# Side-chain replacements in a nanobody directed at an anti-sigma factor antagonist

The site on this Actinomadura anti-sigma factor antagonist posed a problem of mixed chemistry. Its largely helical surface set small and hydrophobic residues beside a cluster of arginines, so a binder had to accommodate both nonpolar surface and concentrated positive charge. Nothing was measured in the laboratory: all structures and outcomes were computed.

Target sequence: MTSADRPAPPTGLSRERRPGATVVALRGELDMATAPALREALRIALRDPGALVVIDLADVTFCDASGLALLVGTRRRTEREGAAVVLAAPRPHLARLLEISGLDRYFSVHRTVEAAGLAGPGGGSAAA

Starting nanobody: EVQLVESGGGLVQAGGSLRLSCVASGITFDIIYMAWYRQPPGNERDWVATIVGRYTDYADSVKGRFTVSRDNAKNTLYLQMNSLEPEDTATYYCWDEDPDIWGQGTLVTVSS

The predicted pose of the binder on its target:
């Protein structure tokens, strides 16, 4: 068995509540095939989210327009419940995609989950 | 509530052009994800094009021929279709990820 037999990490999420924030780590590919299941998982994970949600992108290995839409929709839903949403640790491809889409002005984007939690809500994103 | 209404479909000869419109009510268009899909007769819906913020993306079969755009002041998404081929015959739908709604569709028929 070779390293070529190991598939990419399965797409999914995990949630961790921390003092002052809920952290949701996304992993794998964010695309048309995975977005519907991830959208429902995010709706469940972000029920009663508190004041700040950090979306940890460190393990996201691929993202296209459908993945960006998932992030936008998640922010829209979560902010209606009164919580700010920030992004953390996008890999270079996703960071570039956020820049070319202009979504780096829509989201507050941080290099690490720790920085995102310390910076609090509304860094570089549109504030109320 | 939130509704999407497509228009602009019709019969066109191969090589021709059409512009489809999708008018949204009950939502704000400032930076929202929107997509175009199409359903050829007797087939499943296929993705055509997406706009998120300033980012646009297209299915390979339409790249270079179709252009998606929007006018936020009019709450309207557009699909400009050039160099139409008979294979582009389909009912075209717009779609919004949140709240996950579709329009009614507008039929495009491309004659050879």

Residues were numbered sequentially along each chain, not by an antibody convention. Each mutant was built on, and compared with, the template, meaning the best design up to that point.

## 1. R54L

The binder's R54, in CDR2, lay against target S101 and formed a backbone-to-backbone hydrogen bond with it. The mutant bearing R54L was predicted to perform like the template, which was retained. Leucine kept both interactions, suggesting that neither required arginine's charge.

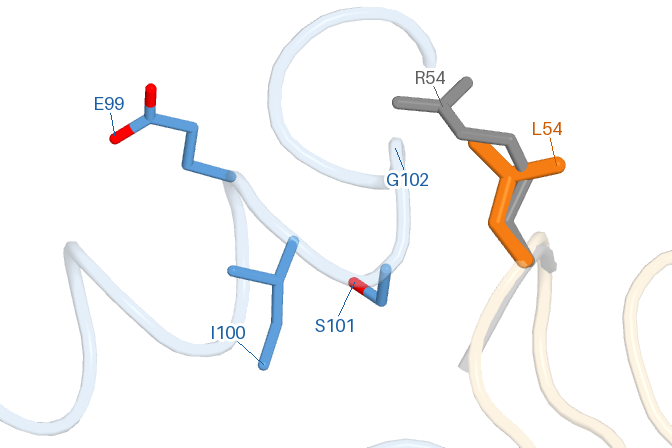
R54L beside target E99, I100, S101 and G102, with the old side chain gray, the new one orange and target residues blue. In every panel, a dashed line is a polar contact in that particular model; some don't hold up in repeat predictions, and the text doesn't count them.

## 2. Y55S

In CDR2, Y55 rested on target A65, L97 and S101. Modeling suggested that, upon Y55S, the binder lost affinity, and the replacement was dropped. Serine only grazed L97 and S101, probably being too small to cover this largely nonpolar patch. The salt bridge from binder D98 to target R77 also disappeared.

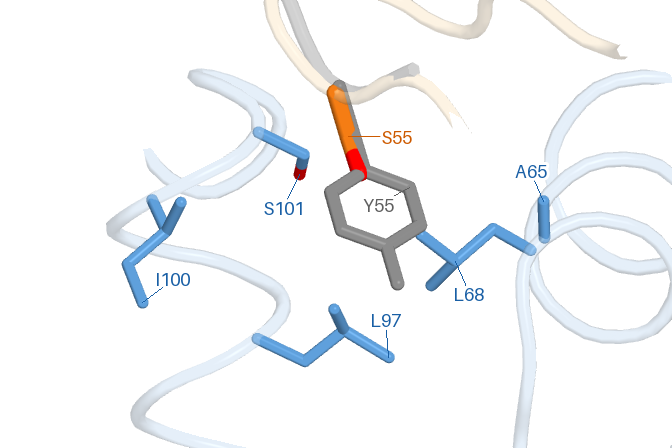
Y55S with target A65, L68, L97, I100 and S101.

## 3. G53A

G53, also in CDR2, made only slight contact with target S101. After G53A, predicted affinity matched that of the template, which stayed in place. Alanine reached target L103, but the added methyl group apparently contributed little.

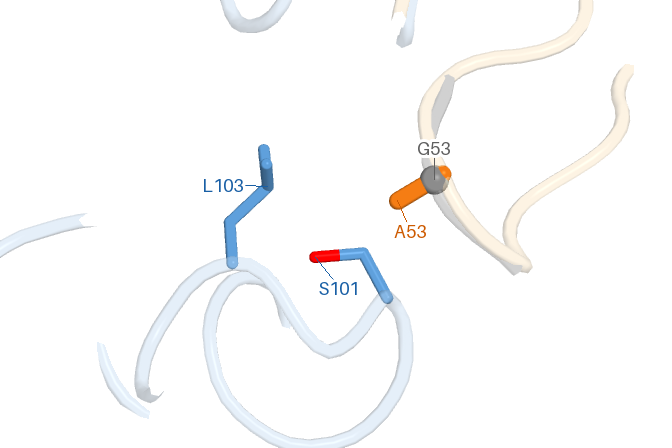
G53A near target S101 and L103.

## 4. I32L

The CDR1 residue I32 brushed target R76. Taken on its own, I32L appeared neutral for predicted binding and was not kept. Leucine settled against target V72 and Y106, while binder Y33 gained contact with target V72, G73 and R76. These extra contacts brought no evident advantage.

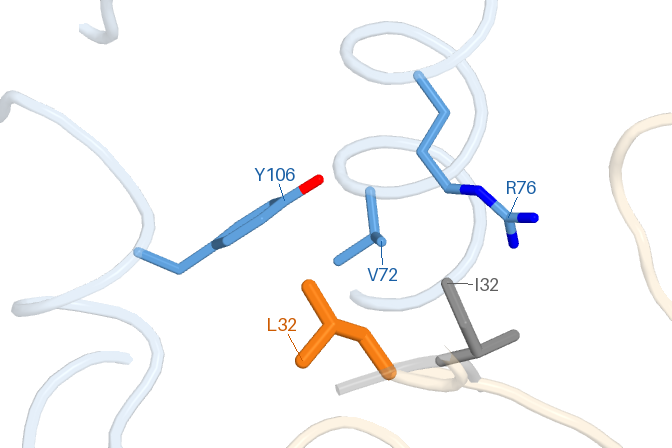
I32L with target V72, R76 and Y106.

## 5. D57E

D57, in CDR2, scarcely reached target A65. Its replacement, D57E, helped predicted binding, and this mutant became the template. Glutamate lay against A65 and hydrogen-bonded to its backbone. The extra methylene probably supplied the necessary reach, outweighing the nearby like charge of target D64.

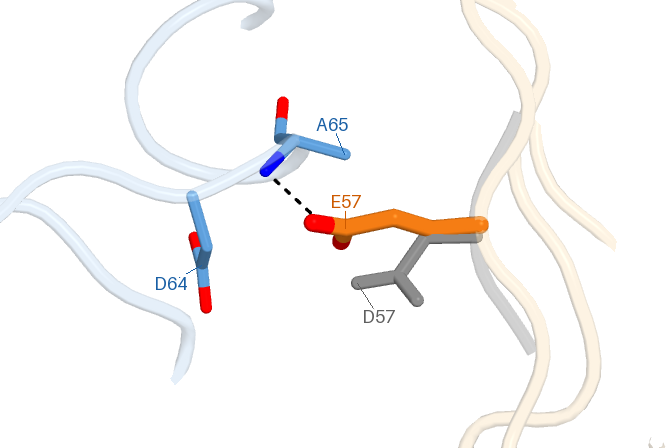
D57E beside target D64 and A65.

## 6. I31R and E57I

I31, in CDR1, had no persistent target contact, whereas E57 engaged target A65 close to D64. The mutant bearing I31R and E57I was predicted to fall far below the template and was discarded. No reliable binding arrangement emerged. Isoleucine could not supply glutamate's hydrogen bond, and arginine added positive charge facing an arginine-rich site, but their effects could not be separated.

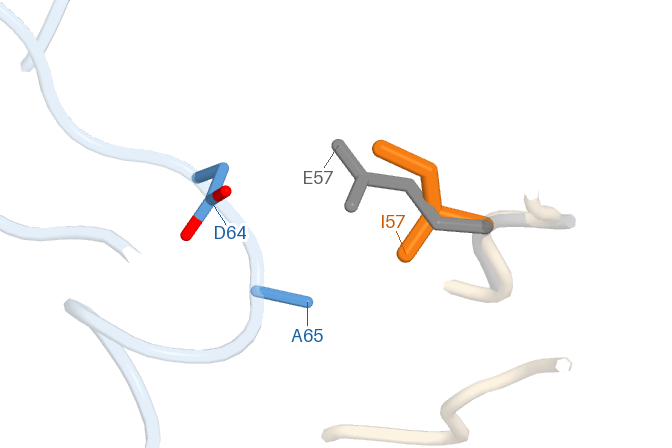
E57I with target D64 and A65.

## 7. W95R

In CDR3, W95 made marginal contact with target R39. Modeling suggested that, upon W95R, the binder gained affinity, making this the new template. Arginine had no lasting target contact, while binder E97 lost contact with target A69 and binder D100 lost its salt bridge to R39. The contacts did not explain the gain.

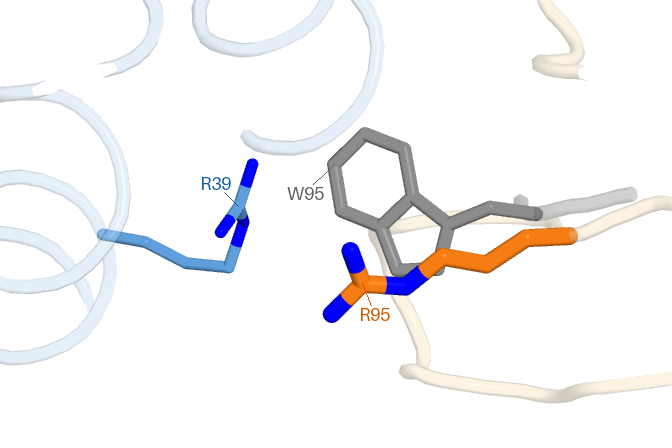
W95R near target R39.

## 8. P99Y

The binder's P99, in CDR3, had no consistent partner on the target. After P99Y, predicted affinity fell below that of the template, which was retained. Tyrosine hydrogen-bonded to target R80, but binder D98 lost its hydrogen bond to the backbone of target R76 and its packing against R77. Removing proline's constraint may have unsettled this acidic loop.

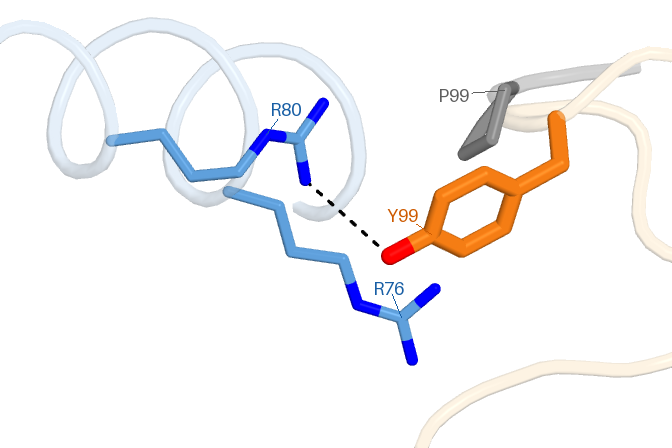
P99Y with target R76 and R80.

## 9. Y55G

In the current template, Y55 covered target A65, L97, I100 and S101. Taken on its own, Y55G appeared to disfavor predicted binding severely and was rejected. The binder could no longer be placed with confidence. Together with the serine result, this suggested that the patch needed a bulky side chain, although glycine may also have loosened CDR2.

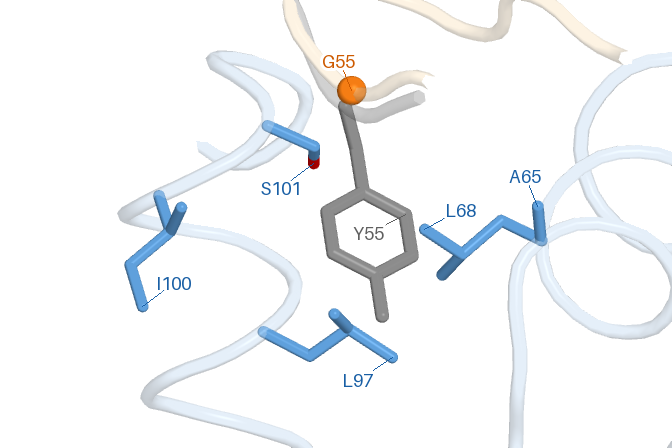
Y55G with target A65, L68, L97, I100 and S101.

## 10. I32R and D98E

Binder I32 now rested on target V72 and Y106. D98, in CDR3, formed salt bridges with target R39 and R77, lay against G73 and R77, and hydrogen-bonded to the R76 backbone. Together, I32R and D98E hurt predicted binding greatly and were dropped. R32 left the hydrophobic contacts and pressed against the like-charged R76, while E98 bridged to R77 and R80 but no longer R39. Repulsion was a plausible cause, though the longer acid may have contributed.

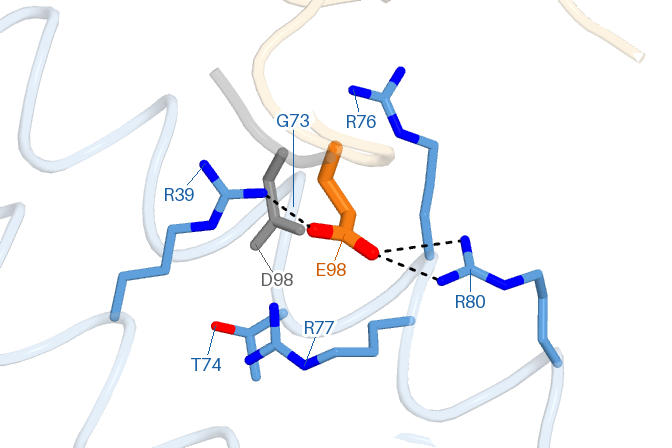
D98E among target R39, G73, R76, R77 and R80.

## 11. Y33I

Y33, in CDR1, lay across target A69, V72, G73 and R76. The mutant bearing Y33I was predicted to match the template and was not adopted. Isoleucine kept these contacts except G73, and binder D30 gained a backbone hydrogen bond with R76. The aromatic ring therefore seemed dispensable.

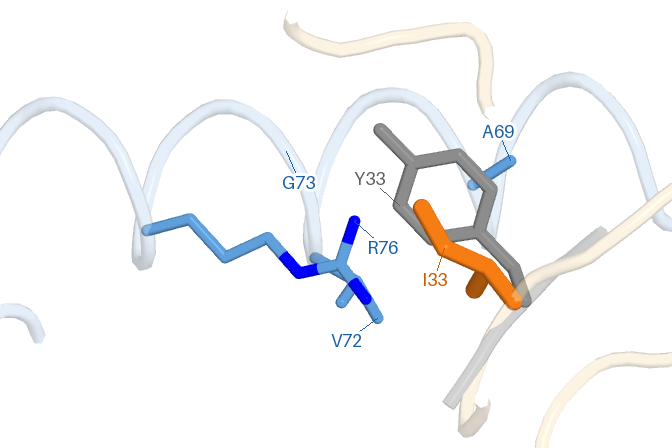
Y33I against target A69, V72, G73 and R76.

## 12. Y33H

Y33H replaced the same tyrosine, spanning target A69 to R76, with a smaller polar ring. Modeling suggested that the binder retained its affinity, and the template was unchanged. Histidine touched only A69 and V72, and the bond between binder D30 and R76 appeared again, possibly offsetting the reduced packing.

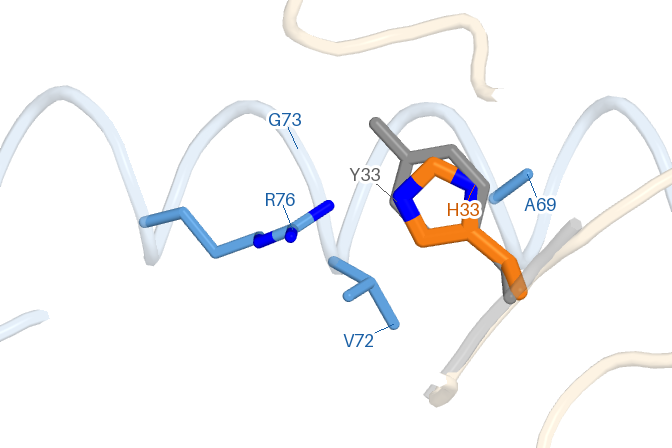
Y33H against target A69, V72, G73 and R76.

## 13. R54N and E57Y

Besides engaging target S101, R54 now hydrogen-bonded to the backbone of target E99, near the like-charged R105. E57 lay against target D64 and A65, bonding to the latter's backbone. After R54N and E57Y, predicted affinity dropped far below the template's, and the pair was discarded. The modeled complex was too uncertain to interpret. Position 54 had earlier tolerated leucine, so suspicion fell on the loss of E57, but neither replacement was tested alone.

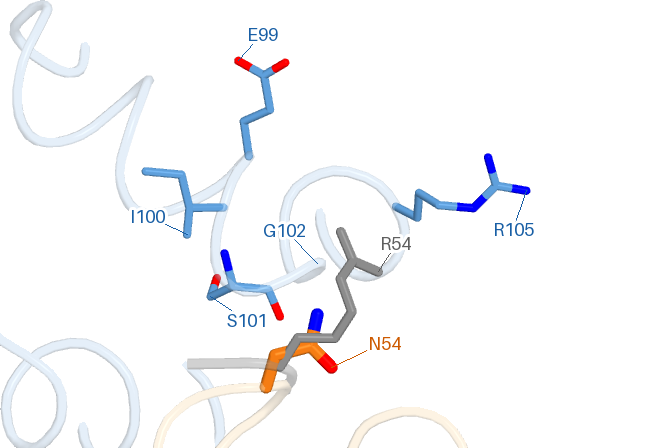
R54N near target E99, I100, S101, G102 and R105.

## 14. D96N

D96, in CDR3, formed a salt bridge with target R76. Taken on its own, D96N appeared to disfavor predicted binding and was not kept. Asparagine hardly touched R76, and binder D98 lost its backbone hydrogen bond with that residue. Because the side chains were similar in size, the missing charge was the likely cause.

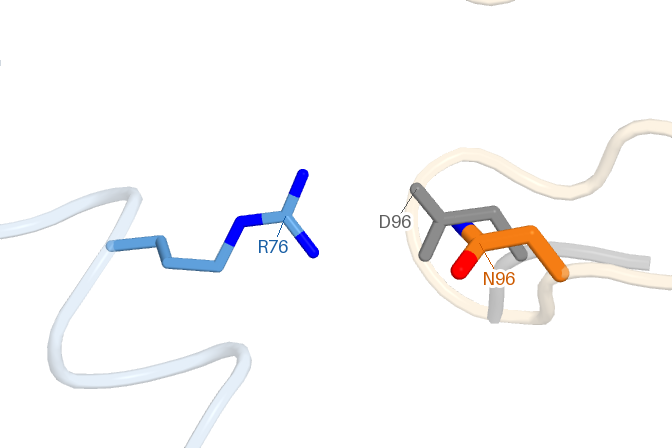
D96N beside target R76.

## 15. Y33G and P99Y

Binder Y33 covered target A69, V72, G73 and R76, while P99 still lacked a regular partner. In combination, Y33G and P99Y helped predicted binding, and the mutant became the template. Glycine merely skimmed A69, and tyrosine both lay against and hydrogen-bonded to target R80. Binder I31 took over contact with target Y106 from I32, which met R76, and Y55 reached target L68. Binder V52 lost target L103, and binder E97 lost its salt bridge to R39.

Since P99Y alone had been unfavorable, removing the ring at position 33 may have let the loops settle in a way that suited Y99. Y33G was never examined alone.

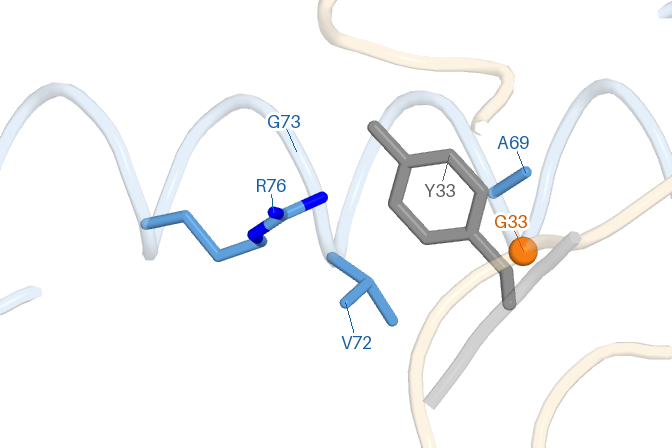
Y33G with target A69, V72, G73 and R76.

## 16. R95W

R95, in CDR3, had no sustained target contact, and R95W restored the original residue. The mutant bearing it was predicted to outperform the template and was adopted. Tryptophan made no sustained contact either, but binder E97 regained its salt bridge to target R39 and formed a backbone hydrogen bond with R77, as binder T28 did with R76. The opposite replacement had helped earlier, so the effect was probably indirect and dependent on the surrounding loops.

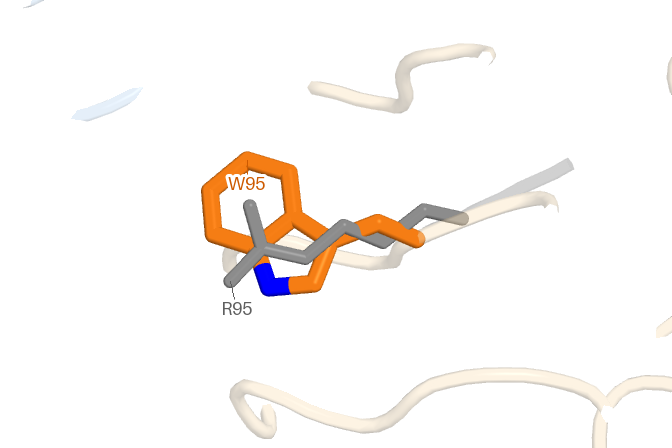
R95W, with no target residue close enough to be drawn.

## The final design and the demands of the site

This last mutant was the best overall. It differed from the start by Y33G, D57E and P99Y, and was predicted to bind far better, with a confidently modeled interface.

Final nanobody: EVQLVESGGGLVQAGGSLRLSCVASGITFDIIGMAWYRQPPGNERDWVATIVGRYTEYADSVKGRFTVSRDNAKNTLYLQMNSLEPEDTATYYCWDEDYDIWGQGTLVTVSS

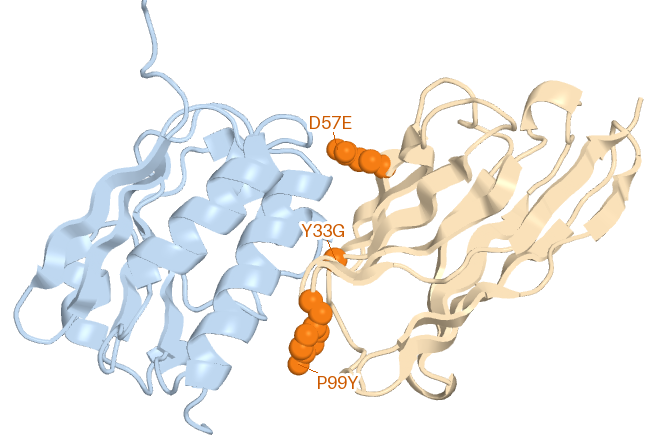
The final complex, with the target pale blue, the binder pale orange and side chains that differ from the start as orange spheres.

The predictions favored a bulky residue at binder position 55, where tyrosine covered target A65, L68, L97, I100 and S101, and glutamate at 57 to reach the A65 backbone. They also favored an acidic CDR3: binder E97, D98 and D100 faced the cluster of target R39, R76, R77 and R80, and D96 was preferred to asparagine. In CDR1, nonpolar I31 covered target V72, L103 and Y106, while I32 lay against R76. Tyrosine at binder position 99 was favored only alongside glycine at 33, and the preference at 95 depended on context.

The predictions argued against shrinking Y55 or neutralizing D96. Less certainly, because these replacements came in pairs, they discouraged arginine at binder positions 31 and 32 and the replacement of E57 with isoleucine or tyrosine.